# Reading a nanobody interface against a bacterial dehydratase

The starting design is a nanobody that rests its three CDR loops and part of its framework against a putative bacterial pterin-4-alpha-carbinolamine dehydratase. Every structure and binding verdict here comes from computation, not experiment.

Target sequence: MPPAQRLSDIDIQRELGRLAGWSRRGDVLVKTFQFPTFRAGIDFVSRVADAADAVDHHPDVDIRYTKITCTLSTHSAGGITAKDLALAADIDRAAMT

Starting nanobody: QVQLQESGGGLVQAGGSLRLSCAASGNTSSINAAGWYRQAPGKEREFVAGITSLGFTLYADSVKGRFTISRDNAKNTVYLQMNSLKPEDTAVYYCAVRSFSTLYSLSSKRYWGQGTQVTVSS

The two are predicted to dock like this:
């Protein structure tokens, strides 16, 4: 499988404009999700794990009670790749239904 | 556990508008997200719009700017306002919610409505 390619700053900015609530911090994408209960947040994280396992690409996940922060990067590429943008969209879908 | 009833579908001319409703009943207190999906003949069911219990929304790219999802918590009802309809919007539209099925469930389940037909003629 060919290695994922680092995206240019312009490509990242364009793709972020299509995603709601994701921010770029250097070489990572970050979004914090909030849930009405701790259990709902844990259920969301489980669904994120399913999505990540399906594509063998995984976020860093920080759980603070009902706030779940997902951080995405492609370590082997040293930055943000198309895999990160695709996973961000899948994570957004996991938060909805 | 949760029962969903869609309404508001029908036949409309291109450029027209429809408003779909999805009334939820049963154990609605544990619903954490609701949304709309659609399925055209011969195609897979696709996400259209979603809304979380805290009011955040997400739309498929194909409907952004034309469709608006909203909810009325007092009526346990989710709405999809569909404006500027196109023939490619023709599909069966399904309401879906995600909720915990029992008091002791560690994971949620997705519940589906029966679907409502939307047909957009050119």
């Amino acid at each position: 499988m060919p290695p994922a390619q680092r995206l240019s700053d312009i490509d990242i900015q364009r793709e972020l404009g299509r995603l709601a609530g994701w921010s770029r911090r250097g070489d990572v994408l970050v979004k914090t999700f909030q849930f009405p209960t701790f259990r709902a947040g844990i259920d969301f994280v489980s669904r994120v794990a399913d999505a990540a396992d399906a594509v063998d690409h995984h976020p860093d996940v920080d759980i603070r009670y009902t706030k779940i922060t997902c951080t995405l990067s492609t370590h082997s590429a040293g930055g943000i790749t198309a895999k990160d943008l695709a996973l961000a969209a899948d994570i957004d879908r996991a938060a909805m239904t | 556990q949760v029962q969903l009833q869609e309404s508001g579908g029908g036949l409309v001319q291109a450029g027209g508008s429809l408003r779909l409703s999805c009334a939820a009943s049963g154990n609605t207190s544990s619903i954490n997200a609701a949304g709309w999906y659609r399925q055209a003949p011969g195609k897979e069911r696709e996400f259209v719009a979603g809304i979380t219990s805290l009011g955040f929304t997400l739309y498929a790219d194909s409907v952004k700017g034309r469709f608006t999802i909203s909810r009325d918590n007092a009526k346990n009802t989710v709405y999809l306002q569909m404006n500027s309809l196109k023939p490619e919007d023709t599909a069966v539209y399904y309401c879906a919610v995600r909720s915990f099925s029992t008091l002791y469930s560690l994971s949620s389940k997705r519940y589906w409505g029966q679907g409502t037909q939307v047909t957009v003629s050119s």

Numbering runs sequentially along each chain, not by an antibody scheme. Binder A33, F47, T52 and L58 gather around target M96, while binder Y37 and R110 hydrogen-bond to the target's terminal T97. CDR3 lies along the target helix bearing R39, D43 and R47. This design is the current lead, and each candidate is built from and compared with the lead of the moment.

## A34N/L106Q

Binder A34 grazes target T97, and binder L106 brushes target R39 and D43. What happens when both become polar amides?

Result: The model rates binding less likely and gives no reliable pose. Burying an amide without a partner may be costly, but either mutation could be responsible.

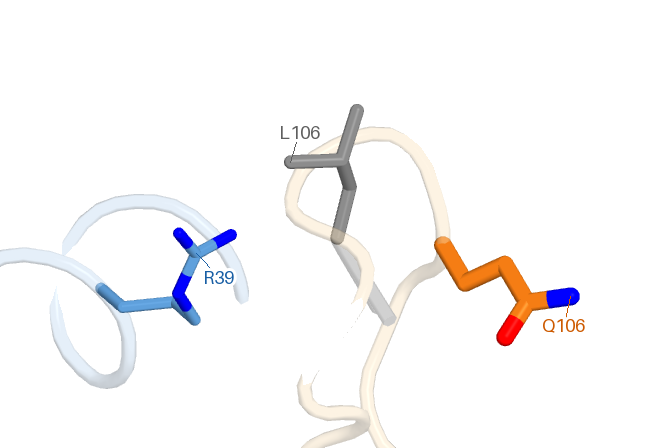
L106Q overlaid on the earlier pose near target R39, with the old side chain gray, the new one orange and the target blue. The close-ups each come from a single predicted structure, whose polar contacts are dashed; the discussion ignores those that don't recur across predictions.

## A34M

What if binder A34, just within reach of target T97, becomes a long, flexible methionine?

Result: This candidate is far more likely to bind, by the model, and becomes the current lead. M34 still only grazes T97, but binder Y37 and A96 now pack against it. Methionine may fill nonpolar space and settle its neighbors in a way that alanine or asparagine cannot.

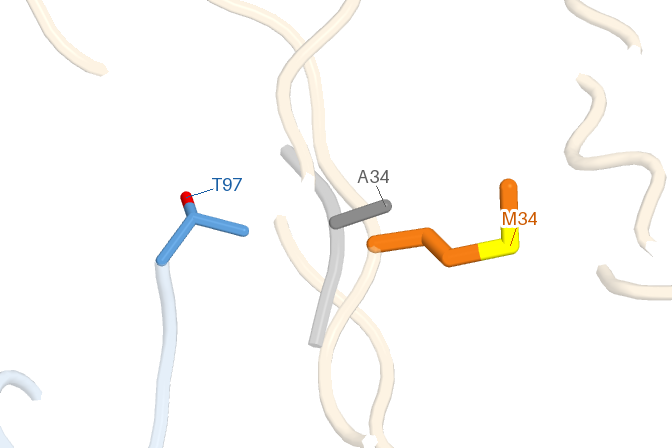
A34M beside target T97.

## S108N

Binder S108 hydrogen-bonds to target D43 through both backbone and side chain. How does asparagine compare?

Result: Predicted binding becomes far less likely, with no dependable placement. Serine's short hydroxyl probably meets the carboxylate at a spacing the longer amide cannot match.

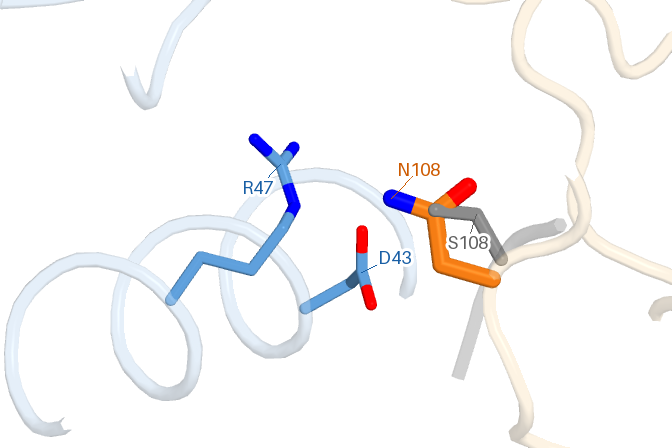
S108N overlaid near target D43 and R47.

## A96V/V97G

Binder A96 rests against target T97, which binder V97 skims. What comes of enlarging the first and removing the second's side chain?

Result: The model finds no clear pose and judges binding far less likely. Valine may crowd the target's terminus, or glycine may loosen the base of CDR3.

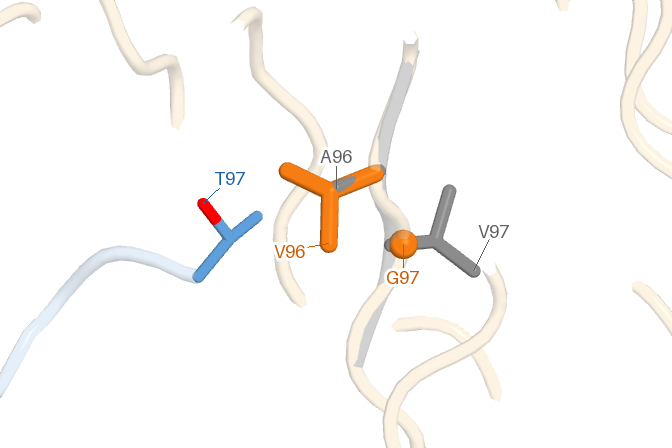
A96V/V97G overlaid near target T97.

## N32Y/L58N

Binder N32 lies against target P36, and binder L58 against target D92, R93 and M96. What do a ring at 32 and an amide at 58 bring?

Result: The pair is far less likely to bind, by the model, and its placement is uncertain. Losing leucine's nonpolar cover over M96 is a plausible cause, though this candidate cannot separate the mutations.

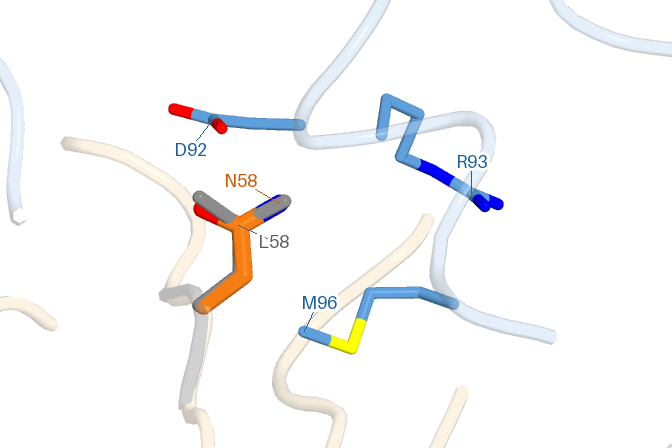
L58N overlaid near target D92, R93 and M96.

## L58G/F100S

Binder L58 covers target D92, R93 and M96, while binder F100 covers target R39, A40 and D43. What if both shrink?

Result: Binding is predicted to be far less likely, and no firm pose emerges. Two patches lose a hydrophobic side chain at once, and either loss might suffice.

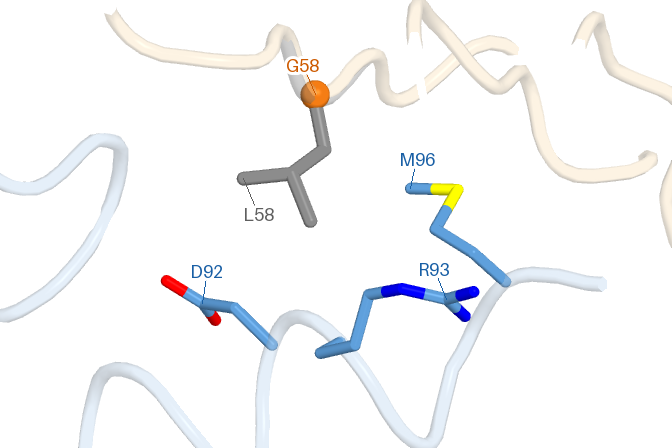
L58G overlaid near target D92, R93 and M96.

## L58V/S107G

How about valine for binder L58, against target D92, R93 and M96, plus glycine for binder S107, which brushes target D43?

Result: The model considers this far less likely to bind and cannot place it securely. Valine may lack leucine's reach, or glycine may make CDR3 too mobile.

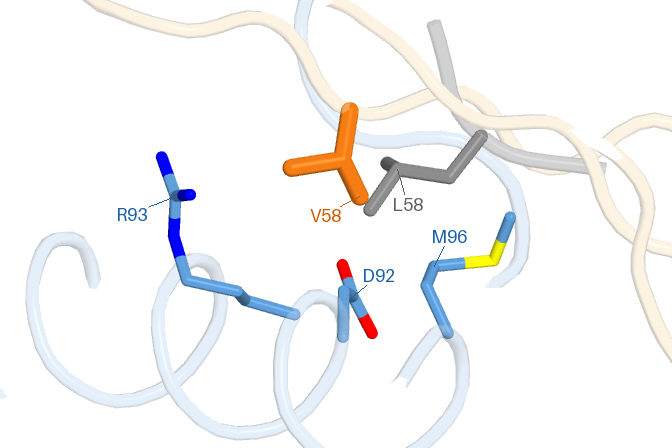
L58V with target D92, R93 and M96.

## T52Y/S108R

Binder T52 sits against target M96, and binder S108 hydrogen-bonds to target D43. What do two much larger side chains do?

Result: They make predicted binding far less likely, leaving the pose unresolved. Arginine complements aspartate in charge but may be too long here, and tyrosine may crowd M96.

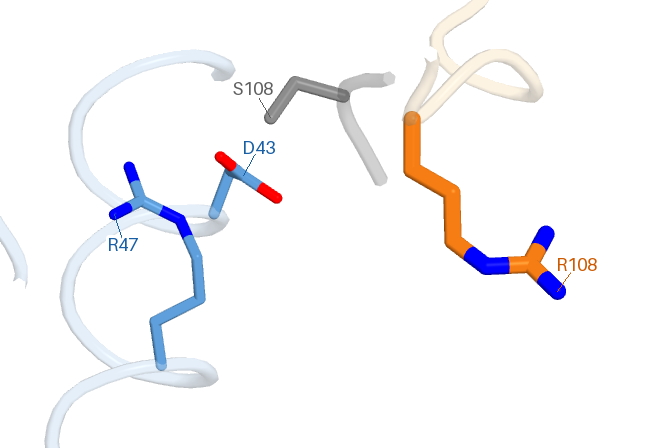
S108R overlaid near target D43 and R47.

## V97I/R98Q

Binder V97 skims target T97. Binder R98 packs against target T97 and R47, bringing two positive charges close. What follows from isoleucine at 97 and neutral glutamine at 98?

Result: By the model, binding is far less likely, with no trustworthy pose. Arginine's packing may outweigh any repulsion, although isoleucine could also disturb the loop's base.

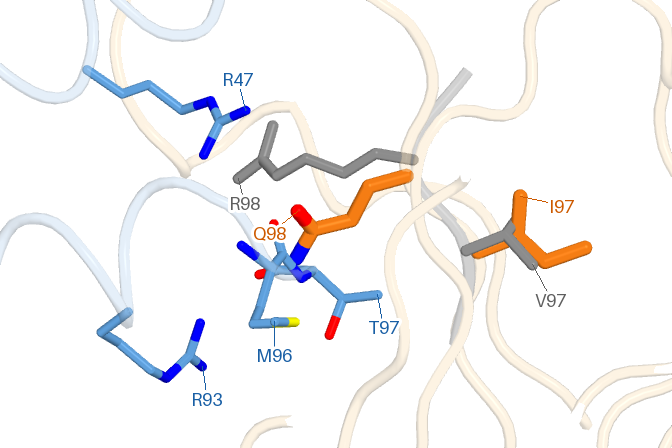
V97I/R98Q overlaid near target R47, R93, M96 and T97.

## N32Y

Binder N32 lies against target P36. What does tyrosine do on its own?

Result: The candidate is about as likely to bind, by the model, so the current lead stays. Y32 packs against target F35 and A40 and hydrogen-bonds to target D43, but binder Y37 stops packing against target T97, perhaps offsetting the gain. This points to L58N as the likely liability in N32Y/L58N.

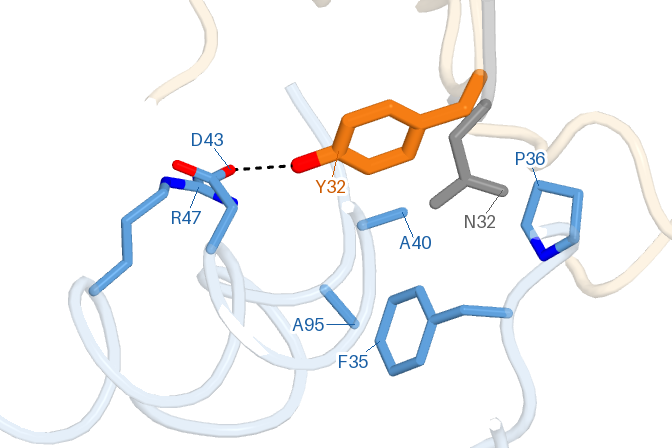
N32Y among target residues including F35, P36, A40 and D43.

## G35H

Binder G35 makes only glancing contact with target T97. What happens when it gains a histidine ring?

Result: The modelled chance of binding falls sharply, and no reliable pose remains. Glycine probably leaves room that the target's terminus needs.

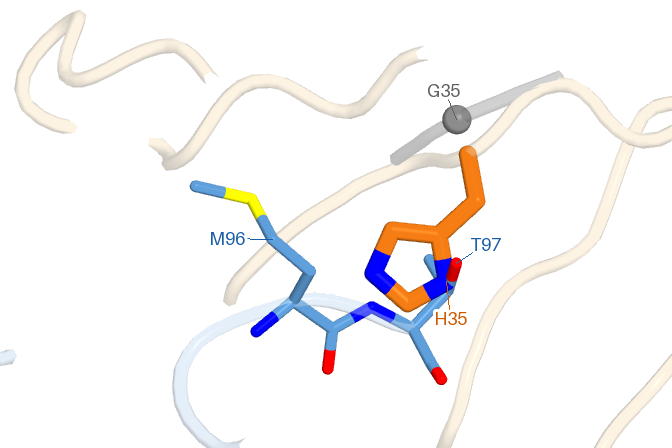
G35H overlaid near target M96 and T97.

## F56L

Binder F56 lightly touches target Q34 and M96. How does leucine fare in its place?

Result: It is far less likely to bind, by the model, and lacks a clear placement. Such light contacts do not explain this; the ring may help shape CDR2.

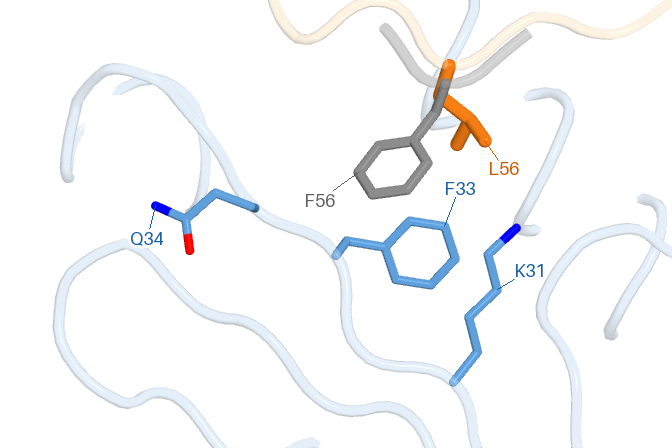
F56L with target K31, F33 and Q34.

## G35Q/S108R

Binder G35 grazes target T97, and binder S108 hydrogen-bonds to target D43. What if both take long polar side chains?

Result: The model makes binding far less likely and settles on no pose. Crowding at either site would fit the earlier candidates, but neither mutation is isolated.

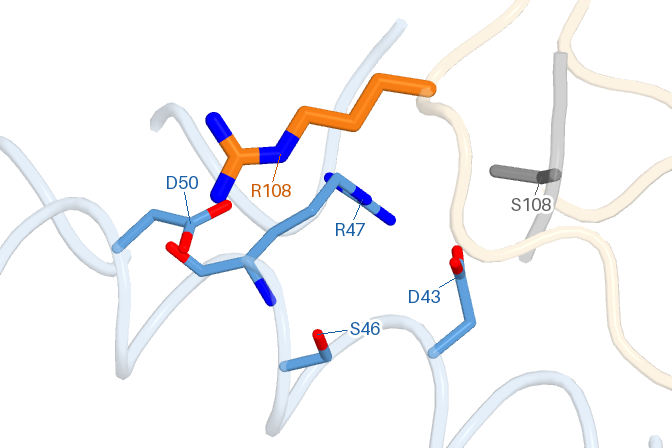
S108R overlaid near target D43, S46, R47 and D50.

## L54Y/F100V

Binder L54 leans on target Q34, and binder F100 on target R39, A40 and D43. What comes of adding a ring at one and removing it at the other?

Result: Predicted binding is far less likely, with the placement in doubt. Valine may cover too little of the helix, or tyrosine may fit poorly beside Q34.

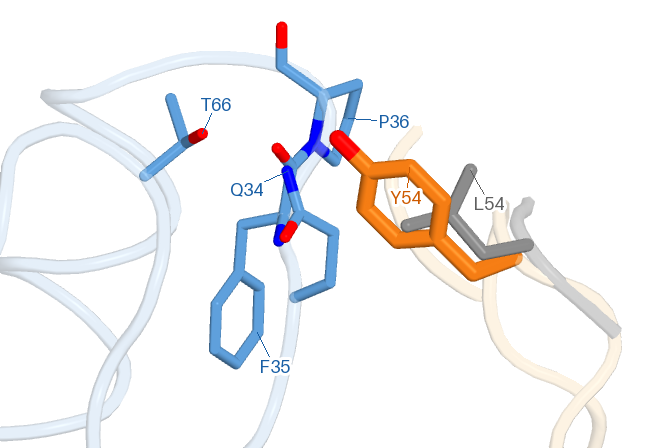
L54Y overlaid near target Q34, F35, P36 and T66.

## N32Q/L103E

Binder N32 contacts target P36, while the backbone of binder L103 hydrogen-bonds to target R39. What do a longer amide and an acid change?

Result: The model finds this candidate far more likely to bind, and it becomes the current lead. Q32 only brushes target P36 and A40, and E103 keeps the backbone bond. Binder Y37 loses its packing with target T97, and binder D61 its salt bridge to target R18.

These contacts do not explain the gain. Glutamate may suit the positive charge of R39, but no salt bridge appears there, and neither mutation can take sole credit.

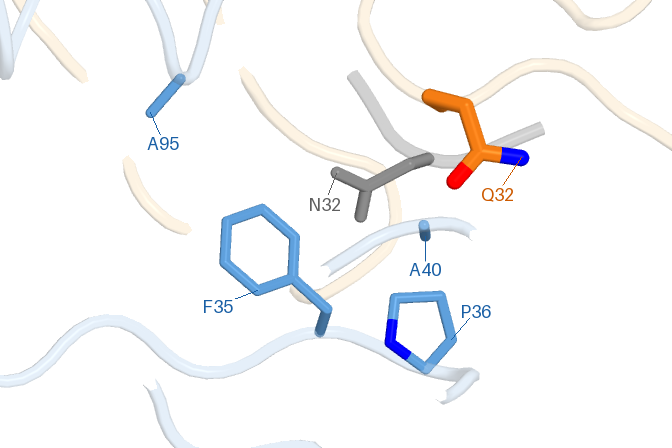
N32Q with target F35, P36, A40 and A95.

## L54I/V97N

Binder L54 now packs against target Q34, F35 and P36, while binder V97 skims target T97. How do a shifted branch at 54 and an amide at 97 compare?

Result: Binding is far less likely, by the model, and the pose is uncertain, so the current lead stands. Isoleucine may fit the strand poorly, or asparagine may unsettle the base of CDR3.

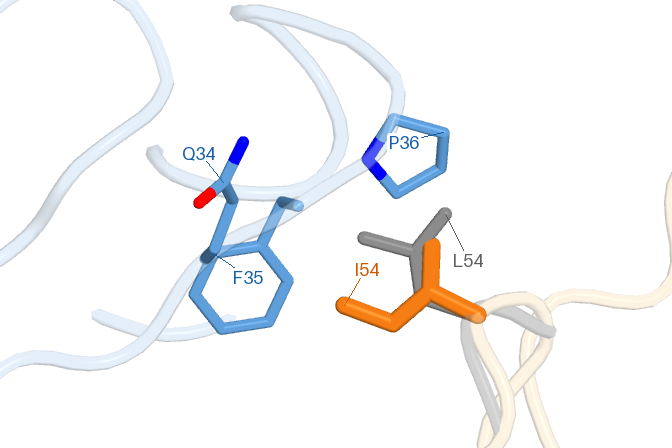
L54I overlaid near target Q34, F35 and P36.

## N32Q/A34M/L103E

The best design overall carries these three mutations. It has a confidently modelled interface and is predicted to be far more likely to bind than the start.

Its sequence: QVQLQESGGGLVQAGGSLRLSCAASGNTSSIQAMGWYRQAPGKEREFVAGITSLGFTLYADSVKGRFTISRDNAKNTVYLQMNSLKPEDTAVYYCAVRSFSTEYSLSSKRYWGQGTQVTVSS

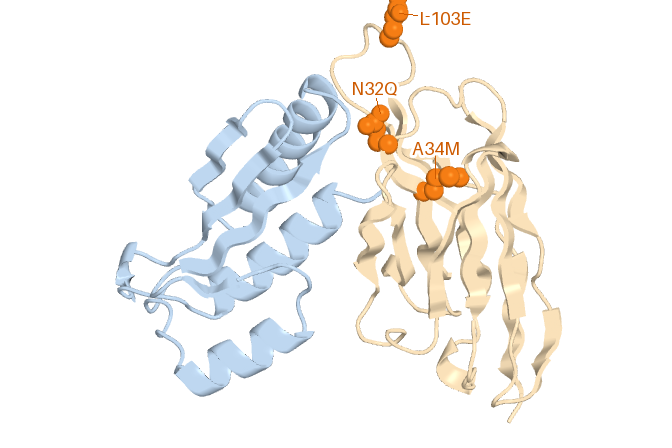
The whole complex, with the target pale blue, the binder pale orange and the N32Q/A34M/L103E side chains as orange spheres.

What, then, does this target want? The predictions favor a largely nonpolar cradle for target M96, formed by binder A33, F47, T52 and L58. Around target T97, they favor hydrogen bonds from binder Y37, R98 and R110, methionine at binder position 34, and small residues at 35 and 96.

Along the target's R39–D43 stretch, they favor the binder's aromatic F100, compact S108 and backbone bonds from positions 103 and 105. Binder Q32 and E103 are favored as a pair, with L54 and F56 kept near target Q34.

The clearest mutations to avoid are G35H, F56L and S108N, each predicted to be costly alone. Paired mutations also caution, less directly, against a smaller or polar residue at binder position 58, losing the ring at 100, or altering L54, V97 or R98.